Designing a nanobody against a Streptomyces polyketide synthase

The target is a polyketide synthase from Streptomyces, or possibly one domain of it.

Target sequence: MTEQIDFGSLAPALAFVARLAELHPGLTAPSLTFSGIFPNRVSLCMDSAPEIEAWREALHIPTENVNFSVGADGQMRVGFDAEVSGIEFHAFARFATKQEEAAA

Starting nanobody: QVQLQESGGGLVQAGGSLRLTCALSERNPSIQFMGWFRQPPGKEREFVASLNLRRGSTHYTDSVKGRFTISRDNAENTLYLQMNSLKTEDTAVYYCAAFELRSRSGYGINQYWGQGTQVTVSS

Computed backbone of the complex, before any changes:
């Protein structure tokens, strides 16, 4: 049975992300999501694939953690899952196929 | 540069089977994801199946789940799509695709596409 957590339980994850912003001020700001159930989980949603790679490198995440998937709407996604300093990161971005890029 | 070539398409009666093959012209360890897409007559290209080359995980669009199987032979640089219990709705040009994660400069993901192979399922 999953218990709802107090807002204070998010403090370690919030503090860690704030430190990342200080250490890596040139990274593109993602959409950040924190969990009200699992206080050590942080989701990053980014606008493009180059931003995923920049974040992967900044966090020193091995390339083997990168995954590719397809959403229900057929959109391609690239991202990674990794634990850094006790924080579980789930990051992803959508990217366009060459056919979609040519049509634009 | 990697080139992809599909084969195995053709005309088949509903309920039949076909096996599509996608040959890669060379080994590229930076390719991390491969898949099959299809473009039905008069419709946009849609996702069919994918294989994560590092983790081995697969995903399928709902309409083919349980009927299609994606697999790979690493020694032969070949991707397969086994298509069973074919339906007229599966009629499409099928494309093989490969995706390579590169440095963050530029676009970040290289895409390689085949020219497509026609699959026609008659009733």
């Amino acid at each position: 049975m999953t218990e709802q957590i107090d807002f204070g339980s998010l403090a370690p994850a919030l503090a860690f992300v704030a430190r990342l912003a200080e250490l890596h001020p040139g990274l593109t700001a993602p959409s950040l999501t924190f969990s009200g159930i699992f206080p050590n989980r942080v989701s990053l949603c980014m606008d493009s694939a180059p931003e995923i790679e920049a974040w992967r490198e900044a966090l020193h995440i091995p390339t083997e953690n990168v995954n590719f998937s397809v959403g229900a709407d057929g959109q391609m996604r690239v991202g990674f899952d990794a634990e850094v300093s006790g924080i579980e990161f789930h990051a992803f971005a959508r990217f366009a196929t060459k056919q979609e890029e040519a049509a634009a | 540069q990697v080139q992809l070539q599909e084969s195995g398409g053709g005309l088949v009666q509903a309920g039949g089977s076909l096996r599509l093959t996608c040959a890669l012209s060379e080994r590229n360890p930076s390719i991390q994801f491969m898949g099959w897409f299809r473009q039905p007559p008069g419709k946009e290209r849609e996702f069919v199946a994918s294989l994560n080359l590092r983790r081995g995980s697969t995903h399928y669009t709902d309409s083919v789940k349980g009927r299609f199987t994606i697999s790979r032979d690493n020694a032969e640089n070949t991707l397969y799509l086994q298509m069973n219990s074919l339906k007229t709705e599966d009629t499409a040009v099928y494309y093989c695709a490969a995706f390579e994660l590169r440095s963050r400069s530029g676009y970040g993901i290289n895409q390689y596409w085949g020219q497509g192979t026609q699959v026609t399922v008659s009733s």

Every structure and outcome here comes from computer prediction, with nothing measured at the bench.

The first candidate carries p.Phe99Ile in the nanobody's CDR3 loop, with residues numbered sequentially along each chain. The original ring rests against the target's Phe68, Met76 and Phe95. This candidate is predicted to bind far worse than the start, which remains the working design. No reliable complex emerges, but a short, branched side chain probably cannot cover this hydrophobic patch as phenylalanine does.

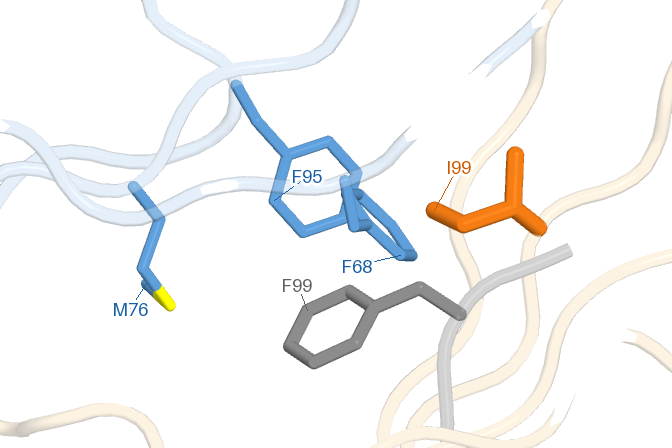
The p.Phe99Ile substitution, with the old side chain in gray, the new one in orange, and target residues Phe68, Met76 and Phe95 in blue. Only one of the repeated predictions is pictured each time, with dashes for its possible hydrogen bonds; the text follows the consensus of the predictions, so the two can differ.

Next comes p.Phe33Lys in CDR1, where the phenylalanine lies against the target's Phe68 and Met76. The candidate ranks lower and is dropped. Its position on the target is uncertain, though putting a charge against these oily side chains is a plausible cost.

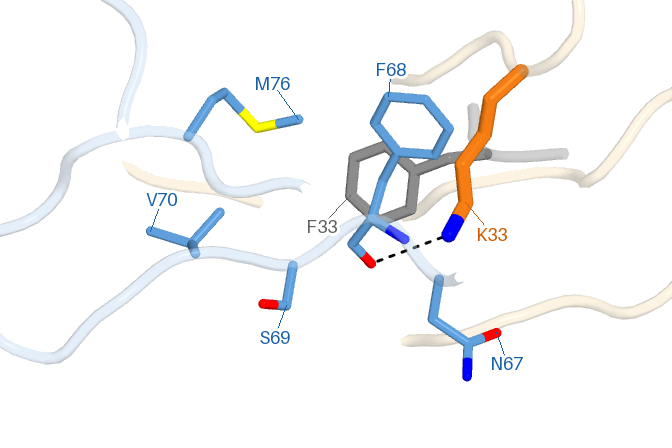
The p.Phe33Lys substitution beside target residues Asn67, Phe68, Ser69, Val70 and Met76.

In CDR2, p.Asn52Phe replaces an asparagine that only grazes the target's Val66, Asn67 and Phe68. The result is a far poorer predicted binder, with no dependable placement. These target residues belong to a strand, whose backbone may be a poor neighbor for a bulky ring that cannot form hydrogen bonds.

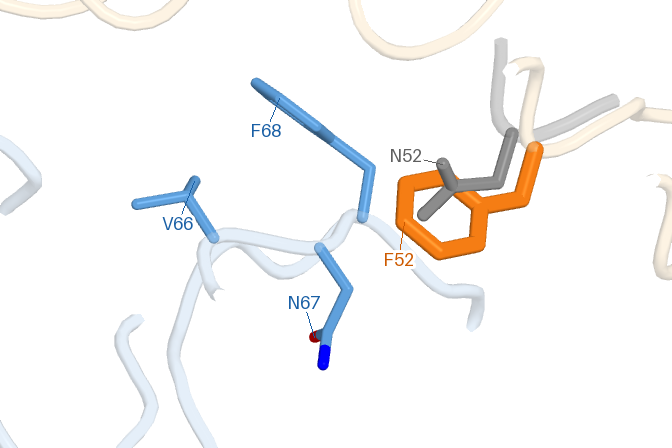
The p.Asn52Phe substitution with target residues Val66, Asn67 and Phe68.

The substitution p.Arg104Ser removes a CDR3 arginine that has no lasting contact with the target. Predicted binding is essentially unchanged, so the arginine stays. Serine finds no regular partner either, suggesting that this side chain matters little to the interface.

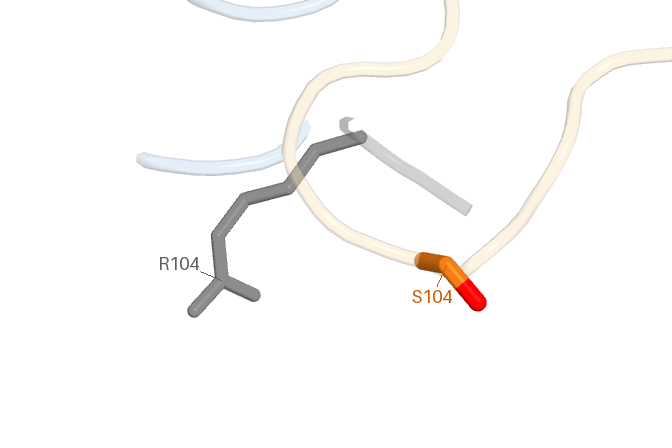
The p.Arg104Ser substitution, with the old binder laid onto the new pose and no target residue close enough to draw.

One candidate pairs p.Phe99Trp with p.Leu101Phe in CDR3. The binder's Phe99 touches the target's Phe68, Met76 and Phe95, while its Leu101 meets the target's Glu53 and Val66. The pair ranks about level with the working design and is not adopted. Tryptophan keeps the same partners, the new phenylalanine also reaches the target's Ile52, Phe68 and Val78, and binder Asn52 gains a hydrogen bond to the backbone of target Phe68. Both substitutions could be neutral, or their effects could cancel.

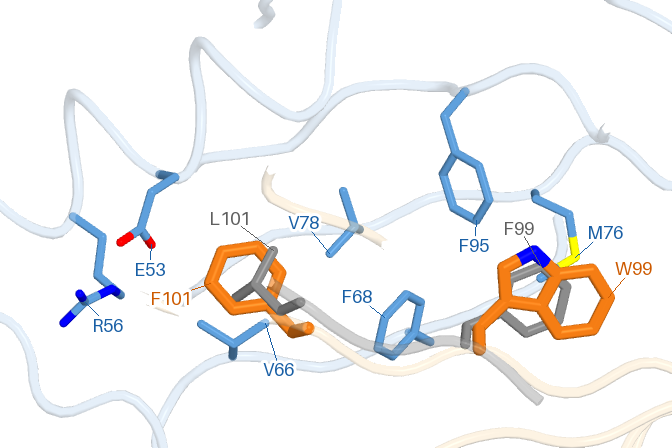
The p.Phe99Trp and p.Leu101Phe substitutions among target residues including Glu53, Val66, Phe68, Met76, Val78 and Phe95.

With p.Asn52His, the asparagine that skims the target's Val66, Asn67 and Phe68 becomes a polar ring. This is a comparable predicted binder, and the working design keeps asparagine. Histidine forms a hydrogen bond to the backbone of target Val66, which may explain why it is tolerated where phenylalanine is not.

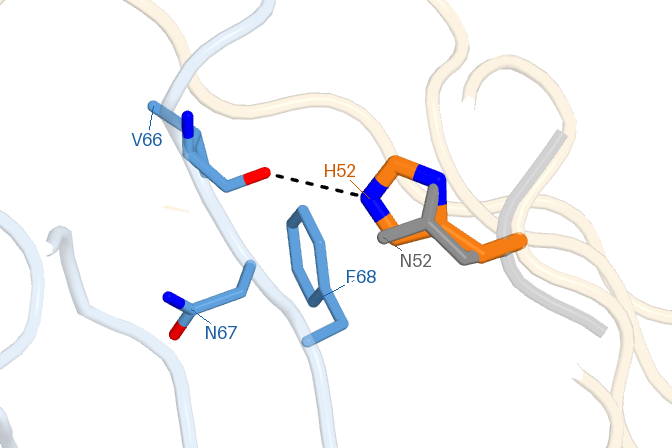
The p.Asn52His substitution beside target residues Val66, Asn67 and Phe68.

The substitution p.Gln111Asn shortens a CDR3 side chain by one carbon. The glutamine hydrogen-bonds to the backbone of target Ala96 and Lys98 and lies against Thr97 and Lys98, while its own backbone also bonds to that lysine. The change is predicted to diminish binding sharply, and no trustworthy pose results. Since both residues end in an amide, the likely problem is reach: asparagine may fall short of the target backbone.

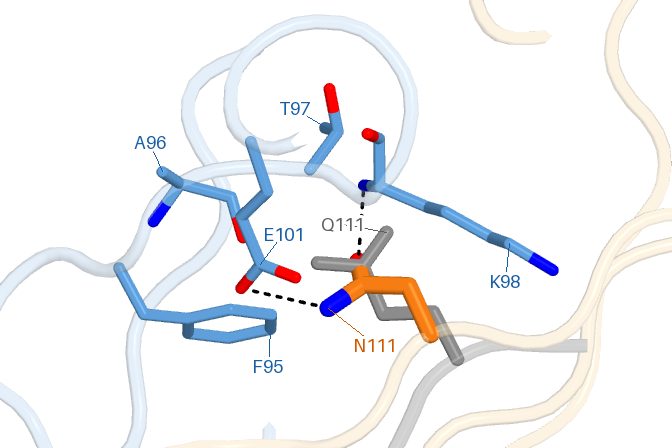
The p.Gln111Asn substitution with target residues Phe95, Ala96, Thr97, Lys98 and Glu101.

Now p.Phe99Trp appears alone, enlarging the ring that sits on the target's Phe68, Met76 and Phe95. It is predicted to bind worse and cannot be placed with confidence. With isoleucine and tryptophan both ranking lower, the site seems to suit phenylalanine's particular size and shape. The result also suggests that p.Leu101Phe compensates for the tryptophan in the earlier pair.

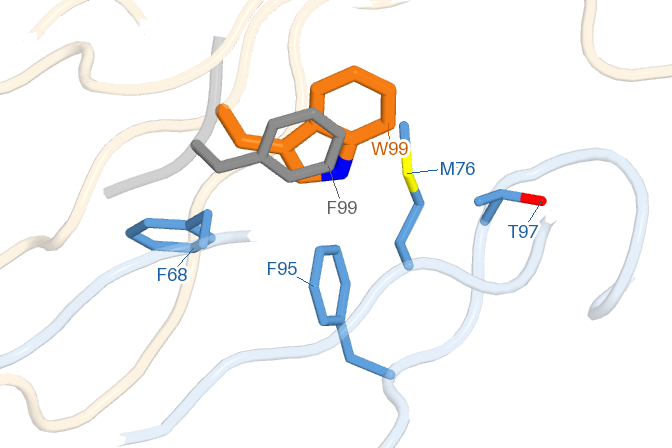
The p.Phe99Trp substitution with target residues Phe68, Met76, Phe95 and Thr97.

Also in CDR3, p.Ser103Thr adds a methyl group to a serine that just brushes the target's Glu53. This candidate ranks higher and becomes the working design. The threonine has no persistent target contact, so its own interactions do not explain the gain. Binder Tyr107 now leans on target Ala49, which may reflect a change in how the loop sits.

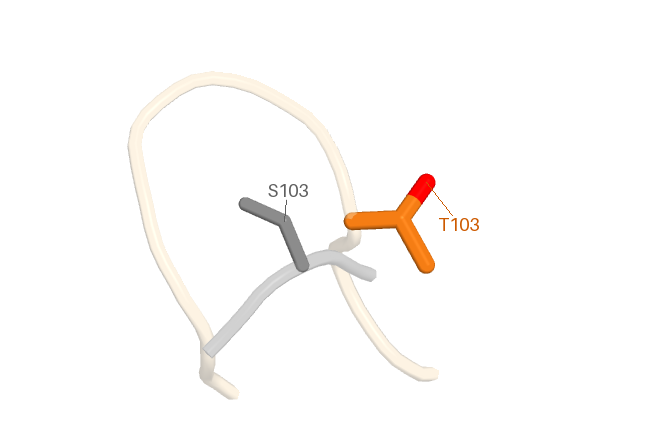
The p.Ser103Thr substitution, with the old binder laid onto the new pose and no target residue within drawing distance.

The next candidate combines p.Phe33Asn and p.Ile109Val. In the working design, Phe33 covers the target's Phe68, Ser69, Val70 and Met76, and Ile109 in CDR3 meets the target's Ala49, Phe68, Val78 and Phe95. Together the substitutions give a poorer predicted binder, and neither is kept.

The nanobody shifts, and its Asn33 bonds to the backbone of target Val66 and Phe68 but does not reach Val70 or Met76. Its Val109 and Tyr107 both lose touch with target Ala49, while its Asn52 gains hydrogen bonds and its Arg54 loses a bond. The new polar contacts apparently do not repay the lost hydrophobic ones, though neither substitution can be blamed alone.

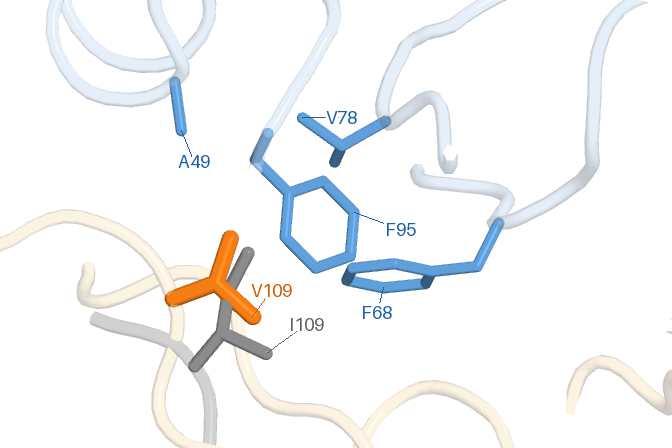
The p.Ile109Val substitution with target residues Ala49, Phe68, Val78 and Phe95.

The substitution p.Tyr107Leu replaces a CDR3 ring that lies against the target's Ala49, Pro50 and Glu53. It is predicted to boost binding and joins Thr103 in the working design. Leucine still meets target Ala49 and Glu53 but trades Pro50 for Ile52 and Val66. A compact nonpolar side chain probably fits better between the target's helix and strand. The gain comes despite losses elsewhere, including the contact of binder Gln32 with target Phe68.

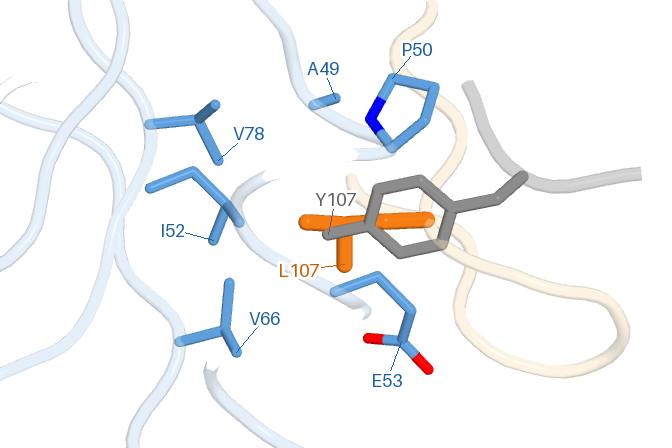
The p.Tyr107Leu substitution among target residues Ala49, Pro50, Ile52, Glu53, Val66 and Val78.

Nearby, p.Ile109Phe changes the isoleucine that now touches the target's Phe68, Val78 and Phe95. The candidate ranks far lower and is set aside. The ring contacts target Ala49, Phe68 and Phe95 but misses Val78, and binder Leu107 comes away from target Ile52. Phenylalanine may be the wrong shape for this space and disturb its neighbor.

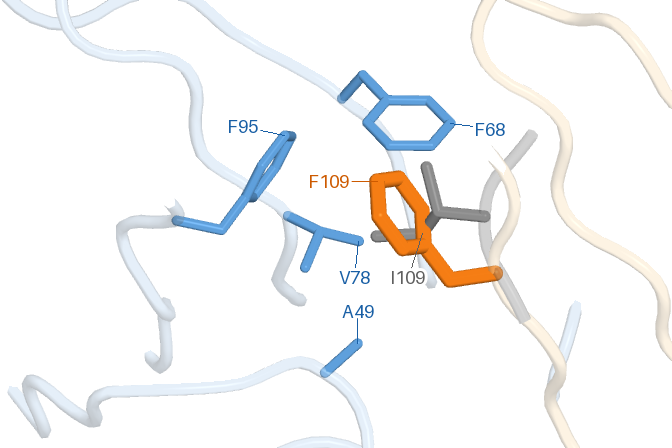
The p.Ile109Phe substitution beside target residues Ala49, Phe68, Val78 and Phe95.

Another pair brings together p.Phe33Leu and p.Ser50Leu. The phenylalanine spans the target's Phe68, Ser69, Val70 and Met76, while the CDR2 serine scarcely reaches target Val70. This candidate is predicted to bind better, and both substitutions enter the working design.

Binder Leu33 retains the target's Phe68 and Met76, while binder Leu50 covers the target's Val70, Gly74 and Met76. Among the surrounding adjustments, binder Gln32 returns to target Phe68, framework Phe37 meets target Thr97, and framework Phe47 moves from target Val70 to Asp73. The leucines plausibly share this hydrophobic surface better than a ring and a serine do, but their separate contributions are unknown.

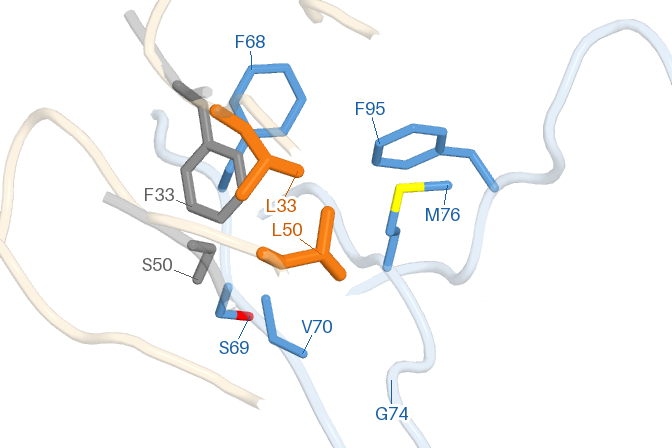
The p.Phe33Leu and p.Ser50Leu substitutions with target residues Phe68, Ser69, Val70, Gly74, Met76 and Phe95.

Back in CDR3, p.Thr103Arg accompanies p.Ile109Tyr. The threonine by now touches target Thr63, and the isoleucine still sits on target Phe68, Val78 and Phe95. Predicted binding falls steeply, so the working design stands. Arginine contacts the target's Thr63 and Glu64 and bonds to the backbone of its Val66, while tyrosine keeps the isoleucine's partners. Binder Leu50 loses target Gly74, but the contacts hardly explain so large a drop. The earlier phenylalanine result makes the ring at position 109 a suspect, without clearing the arginine.

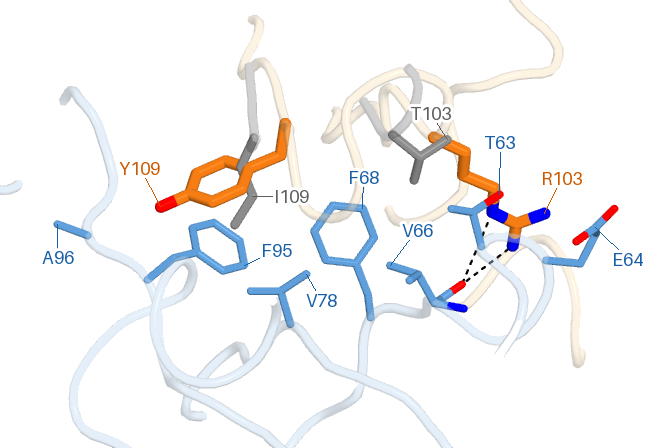
The p.Thr103Arg and p.Ile109Tyr substitutions among target residues including Thr63, Glu64, Val66, Phe68, Val78 and Phe95.

In CDR2, p.Arg54Ile replaces an arginine that hydrogen-bonds to the backbone of target Glu64 and Val66. The candidate ranks about the same and is not carried forward. Isoleucine makes no sustained contact, and the salt bridge between binder Arg55 and target Asp81 disappears too. These polar links seem to add little net benefit, perhaps because water can take their place.

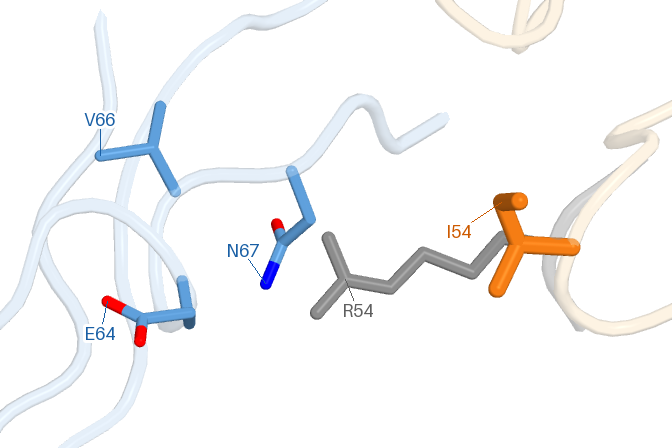
The p.Arg54Ile substitution with target residues Glu64, Val66 and Asn67.

The substitution p.Leu50Phe enlarges the side chain lying over the target's Val70, Gly74 and Met76. It yields a poorer predicted binder, so leucine stays. The ring keeps target Val70 and Met76 but loses Gly74. Although binder Asn52 gains a hydrogen bond to target Asn67, binder Leu33 parts from target Met76 and binder Leu107 from target Val78. The extra bulk may keep the rest of the interface from settling closely.

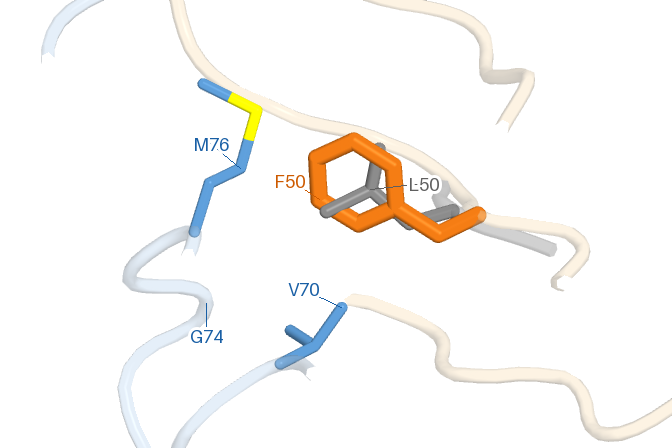
The p.Leu50Phe substitution beside target residues Val70, Gly74 and Met76.

The best design overall carries p.Phe33Leu, p.Ser50Leu, p.Ser103Thr and p.Tyr107Leu. It is predicted to bind far better than the starting nanobody, and its interface is modelled with confidence.

Final nanobody: QVQLQESGGGLVQAGGSLRLTCALSERNPSIQLMGWFRQPPGKEREFVALLNLRRGSTHYTDSVKGRFTISRDNAENTLYLQMNSLKTEDTAVYYCAAFELRTRSGLGINQYWGQGTQVTVSS

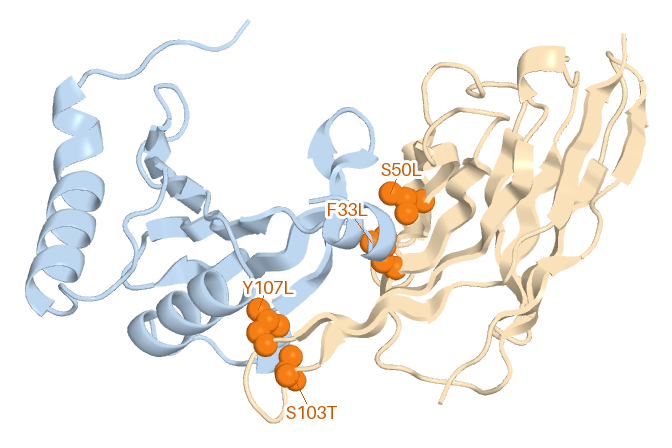
The whole final complex, with the target in pale blue, the binder in pale orange, and side chains that differ from the start as orange spheres.

The predictions favor closely fitted nonpolar side chains over the target's Phe68, Val70, Met76, Val78 and Phe95. On the binder, that means phenylalanine at 99, isoleucine at 109, and leucines at 33 and 50 as a pair. They also favor leucine at 107, reaching the target's Ile52 and Val66, and threonine at 103, for less clear reasons. Among the polar positions tested, glutamine at 111 stands out, apparently for its reach to the backbone of target Ala96 and Lys98. Binder position 52 accepts asparagine or histidine, while the arginines at 54 and 104 can each be replaced with little predicted effect.

The predictions disfavor lysine at binder position 33, phenylalanine at 50 or 52, a shorter amide at 111, isoleucine or tryptophan on its own at 99, and an aromatic ring at 109. On this target, the shape of a hydrophobic side chain appears to count for more than added bulk or extra hydrogen bonds.